Student: The site on this target, an HPt domain-containing protein from Oceanospirillales, features a helical phenylalanine with another right beside it. How does a nanobody engage that pair?

The target is: MLNMEMLRDFFGDEGEIREVLAQFVETTDSDIQQLEQAIEERDIGQIAELAHRIKGASQVIGAADLVRAVGELEADARTHDDHCFDELYAALAETYRHVSEEIQSL

The starting nanobody is: EVQLVESGGGLVQPGGSLRLSCVGSGRSLFSHPTGWYRQAPGQEPEFLARISKSGSTRYADSVKGRFTISRDLAKSTVYLQMDYLKPEDTAVYYCNALDISRMVLAWGQGTQVTVSS

Co-folded model of the target and the binder:
Amino acid sequence: MLNMEMLRDFFGDEGEIREVLAQFVETTDSDIQQLEQAIEERDIGQIAELAHRIKGASQVIGAADLVRAVGELEADARTHDDHCFDELYAALAETYRHVSEEIQSL
Amino acid sequence: EVQLVESGGGLVQPGGSLRLSCVGSGRSLFSHPTGWYRQAPGQEPEFLARISKSGSTRYADSVKGRFTISRDLAKSTVYLQMDYLKPEDTAVYYCNALDISRMVLAWGQGTQVTVSS
């Protein structure tokens, strides 16, 4: 799930990679918890905002599967149609768990 | 919030030189990678150069040997020295920097470089 070649190319320093990945986990753990709460409250605006924020952070570290999963949730939040938040959140949370475990194994 | 402002663009003849500046507010340029990109009309953005937190540099093959990235941390500024400019270097030039506290890449507004006789 992590693209270590991209991370080394962009950051150039293993210490900086660890720093950025640690910040990513800290920020995204918080955003995921807030996103779950926003879904429970059906706060569509907050769902879109948090999804956008998680997507941006995922792009910084090159986590393509996360970008895709959260991008689907963000797109769903911005439509007028029936929403699939529970299913899309479950997919996002599963993807994030895998990425977070991979970060911890480094 | 990180804000970036590019300057130093302009009109130059083929074979000429320009030095672009990217001035940052906040702490982004002291802490994390800063890069230069360019975009010609109807084209995707092209990576040119990056300087890492440690000062290591990387260049796209298309500009290697002609462009040099450097920085002055005291002035919160990153530079792109462009030598031996060609008409195909005509583009809007952008800098970016990582705002790690927000986990987002900040971008400047761009500065136009035109290489024409």
């Amino acid at each position: 799930m992590l693209n270590m070649e991209m991370l080394r190319d962009f950051f150039g320093d293993e210490g900086e990679i660890r720093e950025v990945l640690a910040q990513f986990v800290e920020t995204t753990d918080s955003d995921i918890q807030q996103l779950e709460q926003a879904i429970e409250e059906r706060d569509i605006g907050q769902i879109a905002e948090l999804a956008h924020r998680i997507k941006g952070a995922s792009q910084v570290i090159g986590a393509a599967d996360l970008v895709r999963a959260v991008g689907e949730l963000e797109a769903d939040a911005r439509t007028h149609d029936d929403h699939c938040f529970d299913e899309l959140y479950a997919a996002l949370a599963e993807t994030y768990r895998h990425v977070s475990e991979e970060i911890q194994s480094l | 919030e990180v804000q970036l402002v590019e300057s130093g663009g302009g009109l130059v003849q083929p074979g000429g030189s320009l030095r672009l500046s990217c001035v940052g507010s906040g702490r982004s340029l002291f802490s994390h990678p800063t890069g230069w990109y360019r975009q010609a009309p109807g084209q995707e953005p092209e990576f040119l150069a990056r300087i890492s937190k440690s000062g290591s540099t990387r260049y796209a093959d298309s500009v290697k040997g002609r462009f040099t990235i450097s920085r002055d941390l005291a002035k919160s500024t990153v530079y792109l020295q462009m030598d031996y400019l060609k008409p195909e270097d005509t583009a809007v030039y952008y800098c970016n920097a990582l705002d790690i506290s927000r986990m987002v890449l900040a971008w400047g507004q761009g500065t136009q470089v035109t290489v024409s006789s």

Tutor: Numbering runs sequentially along each chain, with no antibody scheme. The pair is the target's F10 and F11, with acidic D9, E16 and E19 nearby, along with nonpolar V20, F24, A57 and V60. All structures and outcomes here are computed, and none has experimental confirmation. Each variant is compared with the incumbent, the best design so far.

Student: Take P33Y, S101K and V104T. The binder's P33, in CDR1, lies against the target's F10, F11 and E16. In CDR3, S101 grazes Q23 and T27, and V104 grazes V60. Are these mutations likely to strengthen binding?

Tutor: Yes, the prediction improves, and this variant becomes the incumbent. Y33 rests against F10 and F11, while K101 and T104 stay peripheral. The binder's Y37 now reaches F10, and its F47 reaches D9 and F10, although its R50 lets go of D9. An aromatic enclosure for F10 may explain the gain, but no single mutation can be credited.

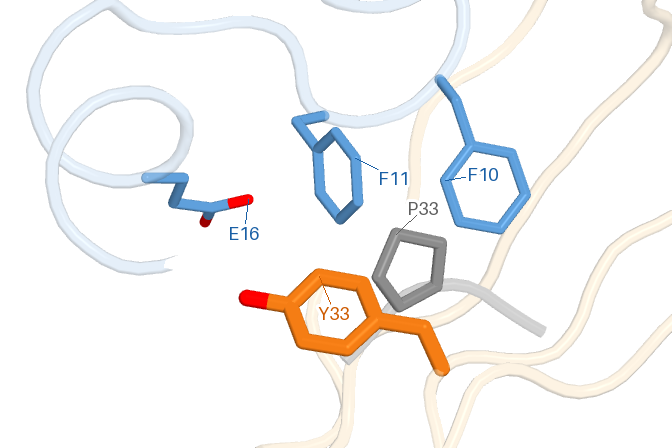
P33Y beside the target's F10, F11 and E16, with the old side chain gray, the new one orange and target residues blue. The close-ups each come from a single predicted structure, whose polar contacts are dashed; the description keeps to bonds found in a majority of the models.

Student: Briefly: Y33N, S56F and K101N, and predicted binding? Y33 covers the phenylalanine pair, S56 in CDR2 brushes E16, and K101 brushes Q23 and T27.

Tutor: They impair it greatly. N33 hydrogen bonds to the F10 backbone and still touches F11, while F56 and N101 make only glancing contact. The binder's F47 loses D9 and F10. A small amide probably cannot replace the ring's nonpolar surface, though the other mutations may contribute.

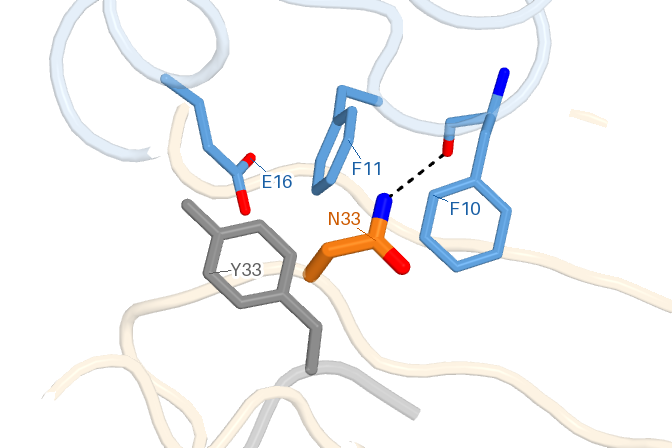
Y33N with the target's F10, F11 and E16.

Student: Neither S31 in CDR1 nor D99 in CDR3 touches the target steadily. What happens to predicted binding when the binder carries S31D and D99N?

Tutor: It improves, and both mutations join the incumbent. Neither new residue makes steady contact either, so the contacts do not explain the gain.

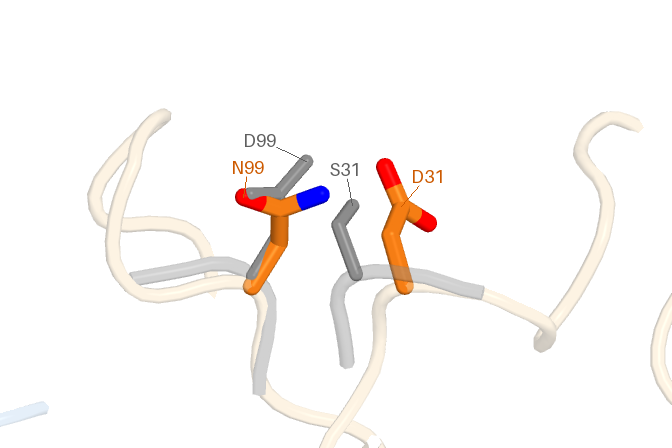
S31D and D99N, with no target residue close enough to be drawn.

Student: In CDR3, N96 skims the target's F10, L98 sits against F11 and V60, and L105 against Q59 and V60. In the model, do N96F, L98F and L105I tighten or loosen the complex?

Tutor: They loosen it considerably. F96 meets F10, F98 adds V20, and I105 keeps only V60. Meanwhile the binder's Y37 loses F10 and its M103 loses V60. The added rings may crowd out neighbors that already fit.

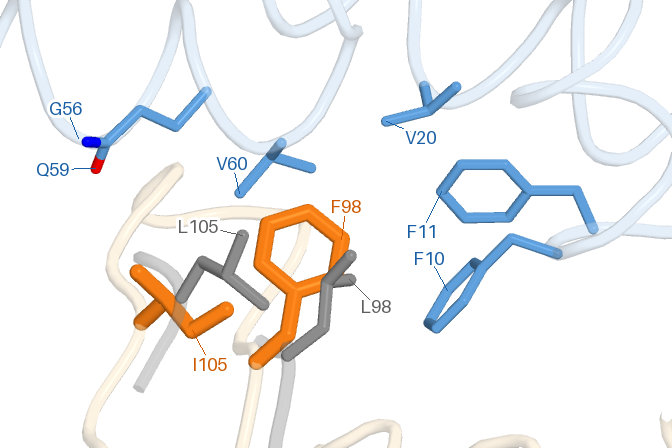
L98F and L105I among the target's F10, F11, V20, G56, Q59 and V60.

Student: The binder's R50, in CDR2, hydrogen bonds to the backbone of F10 and F11, leans on F10 and forms a salt bridge with E16. Is R50Y likely to strengthen binding?

Tutor: No, it probably weakens it severely. The model cannot place this variant on the target with confidence, so there are no new contacts to describe. Tyrosine lacks arginine's positive charge and its fan of hydrogen bond donors, which presumably hold this part of the interface together.

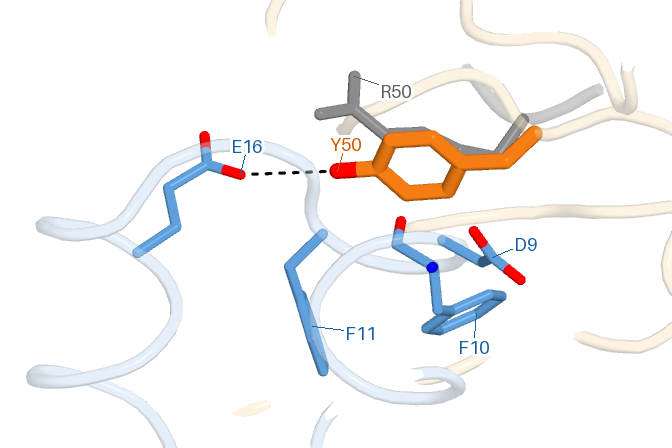
R50Y near the target's D9, F10, F11 and E16.

Student: Briefly: K101D and predicted binding? The lysine only skirts Q23 and T27.

Tutor: Essentially no effect, so the incumbent stays. D101 makes a backbone hydrogen bond to Q23, and the binder's L98 shifts from F11 and V60 to F10. Tolerating a charge reversal suggests that this position lies at the rim.

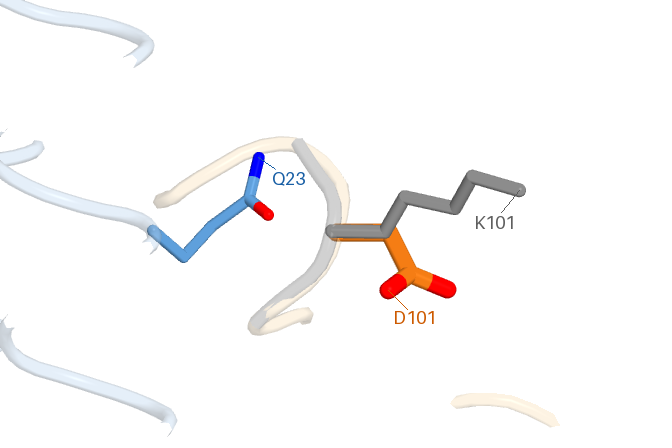
K101D next to the target's Q23.

Student: G35 in CDR1 is just within reach of F10, I100 in CDR3 lies on V20 and Q23, and T104 grazes V60. What happens to binding with G35H, I100W and T104I?

Tutor: It probably deteriorates sharply. H35 touches F10 and hydrogen bonds to its backbone, W100 adds E19, and I104 has no steady contact. However, the binder's Y33 and F47 lose F10, and R50 loses its bond to that backbone. Histidine may be displacing better partners, but this variant does not isolate it.

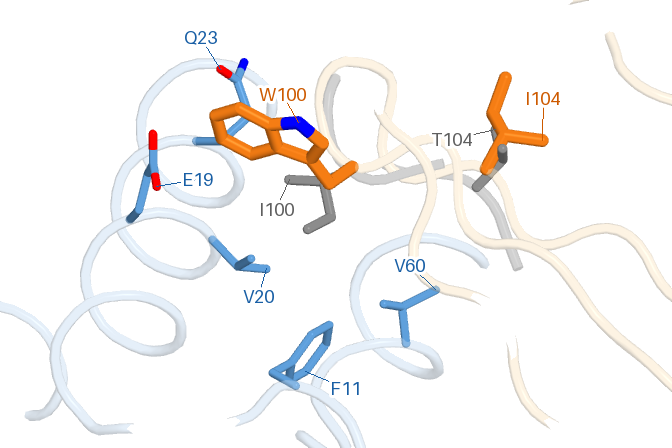
I100W and T104I with the target's F11, E19, V20, Q23 and V60.

Student: Back to the binder's K101 and its faint contact with Q23 and T27. In the model, does K101R tighten or loosen the complex?

Tutor: Neither; it is about unchanged, and lysine stays. R101 merely brushes Q23. With lysine, aspartate and arginine faring alike, this side chain seems to contribute little.

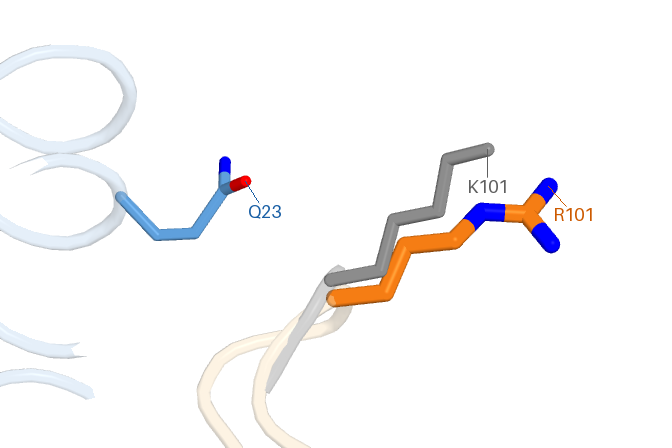
K101R beside the target's Q23.

Student: R50 holds F10, F11 and E16, N96 skims F10, and L105 touches Q59 and V60. Are R50I, N96R and L105I likely to strengthen binding?

Tutor: No, they probably weaken it a great deal. I50 touches F10 without the hydrogen bonds or salt bridge, R96 finds no steady partner, and I105 only grazes G56, Q59 and V60. The binder's Y33 also loses F10, and its L98 loses F11. An arginine elsewhere apparently does not make up for R50, though any of these mutations could hurt.

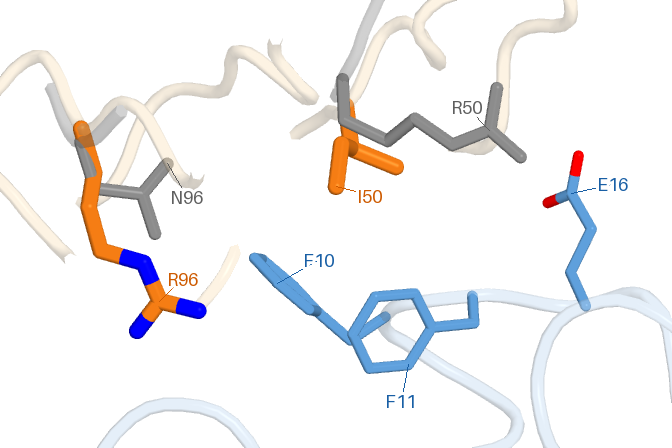
R50I and N96R near the target's F10, F11 and E16.

Student: Briefly: L98V and predicted binding? The leucine sits against the target's F11 and V60.

Tutor: It improves it, and this variant is the new incumbent. V98 keeps both partners and adds F10. The binder's N96 now settles against F10 too, while L105 gives up V60. The shorter, branched side chain plausibly lets the phenylalanines nestle closer, which also fits the poor showing of the variant containing F98.

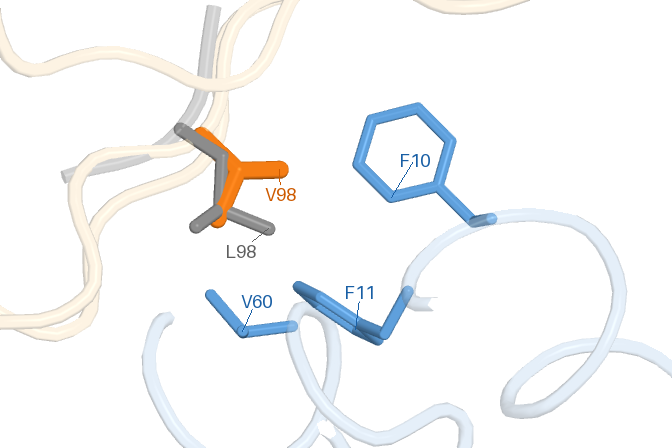
L98V with the target's F10, F11 and V60.

Student: What happens to binding with R50I alone? The arginine still bonds to the backbone of F10 and F11 and pairs with E16.

Tutor: It probably deteriorates drastically. I50 keeps only nonpolar contact with F10. The binder's F47 loses F10, and its K53 loses a salt bridge with E19. Since tyrosine also fares badly here, arginine's polar tip is the likely requirement.

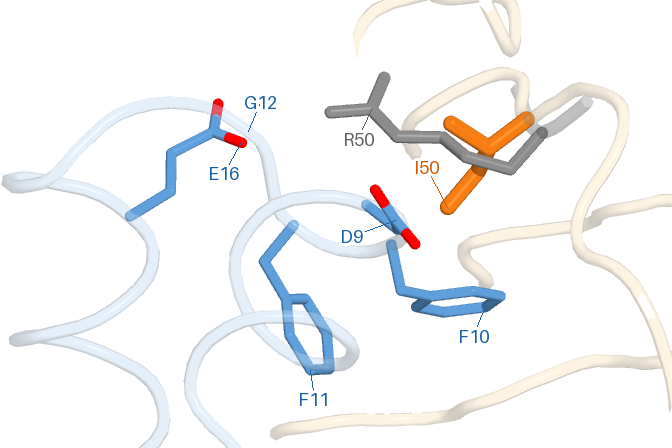
R50I amid the target's D9, F10, F11, G12 and E16.

Student: The binder's G35 has no side chain and hardly reaches F10. In the model, does G35R tighten or loosen the complex?

Tutor: It loosens it markedly. R35 presses against F10, but the binder's Y33, N96 and V98 all lose that ring, and a new salt bridge from its R58 to D9 does not compensate. Glycine probably leaves the space F10 occupies, consistent with the variant containing H35.

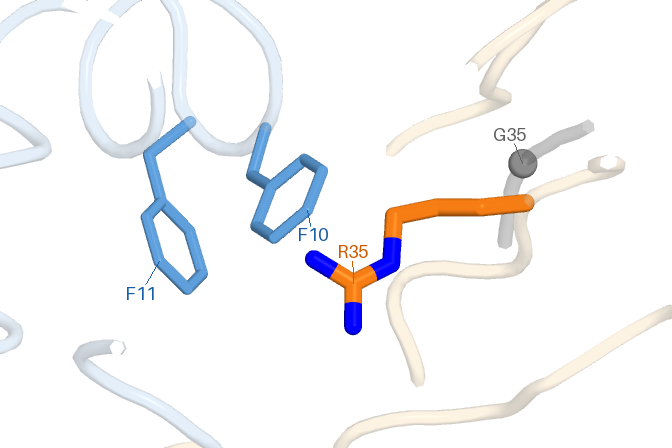
G35R beside the target's F10 and F11.

Student: N96 now rests against the target's F10. Is N96F by itself likely to strengthen binding?

Tutor: No, it probably weakens it substantially. F96 still touches F10, but the binder's Y33 loses F10 and its V98 loses F11. Pairing aromatic rings is often favorable, yet here the extra bulk seems to disturb the fit.

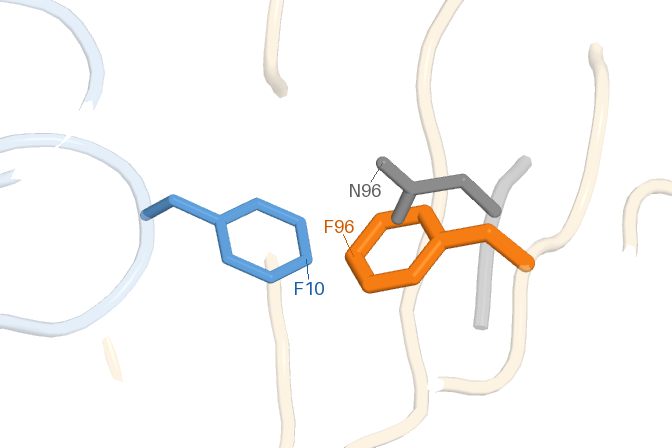
N96F against the target's F10.

Student: Briefly: I100N and predicted binding? The isoleucine contacts the target's F11, V20 and Q23.

Tutor: No real effect, and isoleucine stays. N100 only brushes V20 and Q23. The salt bridge to E19 passes from the binder's K53 to its K101, and M103 loses T27. Either the contacts of I100 matter little, or the rearrangement offsets their loss.

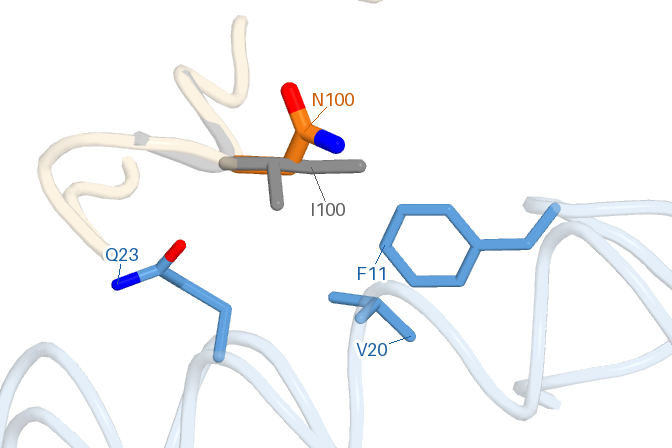
I100N with the target's F11, V20 and Q23.

Student: R58 in CDR2 hydrogen bonds to the backbone of R8 and D9 and touches G12. T104 grazes V60, and L105 touches Q59. What happens to binding with R58T, T104S and L105F?

Tutor: It probably deteriorates. F105 spreads over G56, Q59 and V60, and S104 stays marginal, but T58 scarcely reaches D9. The salt bridges from the binder's R50 to E16 and K53 to E19 also disappear. Threonine is likely too short for the backbone bonds, though the blame cannot be separated.

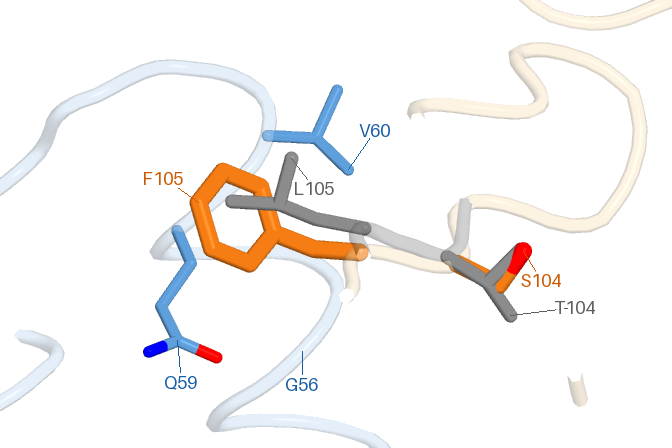
L105F and T104S near the target's G56, Q59 and V60.

Student: R58 grips that same backbone, N96 touches F10, and I100 touches F11, V20 and Q23. In the model, do R58D, N96Y and I100L tighten or loosen the complex?

Tutor: They loosen it. D58 has no steady contact, Y96 touches F10, and L100 keeps only V20. The binder's Y33 and F47 lose F10, while its Y37 and R50 gain hydrogen bonds to D9. Repulsion between D58 and the target's D9, or crowding by Y96, could be responsible.

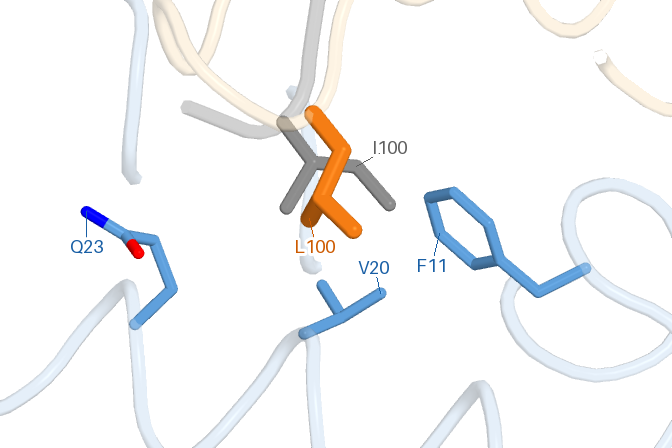
I100L with the target's F11, V20 and Q23.

Student: Which design comes out best overall?

Tutor: The incumbent carrying S31D, P33Y, L98V, D99N, S101K and V104T. Its predicted binding is far better than the start's, and its modelled interface is confident.

Its sequence is: EVQLVESGGGLVQPGGSLRLSCVGSGRSLFDHYTGWYRQAPGQEPEFLARISKSGSTRYADSVKGRFTISRDLAKSTVYLQMDYLKPEDTAVYYCNAVNIKRMTLAWGQGTQVTVSS

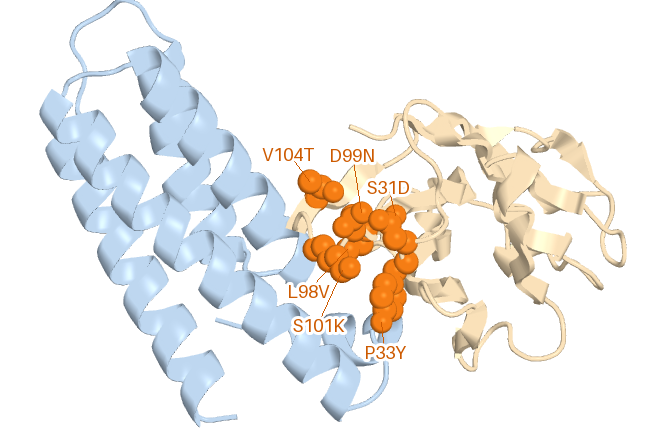
The whole final complex, with the target pale blue, the binder pale orange and side chains that differ from the start as orange spheres.

Student: So what does this target want from a binder?

Tutor: The predictions favor a snug pocket for F10, lined by the binder's aromatic Y33, Y37 and F47 and its compact N96 and V98, with G35 leaving room. Y33 and V98 also cover F11. They strongly favor arginine at 50, bonding to the backbone of both phenylalanines and pairing with E16. R58 on the backbone of R8 and D9 looks worth keeping, although it is only ever replaced alongside other mutations.

The binder's K53 pairs with E19, and its M103 spans the patch around V20, F24, A57 and V60, but neither is varied, so their importance is inferred from contacts. Position 100 tolerates asparagine, and 101 accepts either charge. The predictions disfavor replacing R50 or adding bulk at 35 or 96, where a larger side chain that touches F10 tends to cost its neighbors their hold.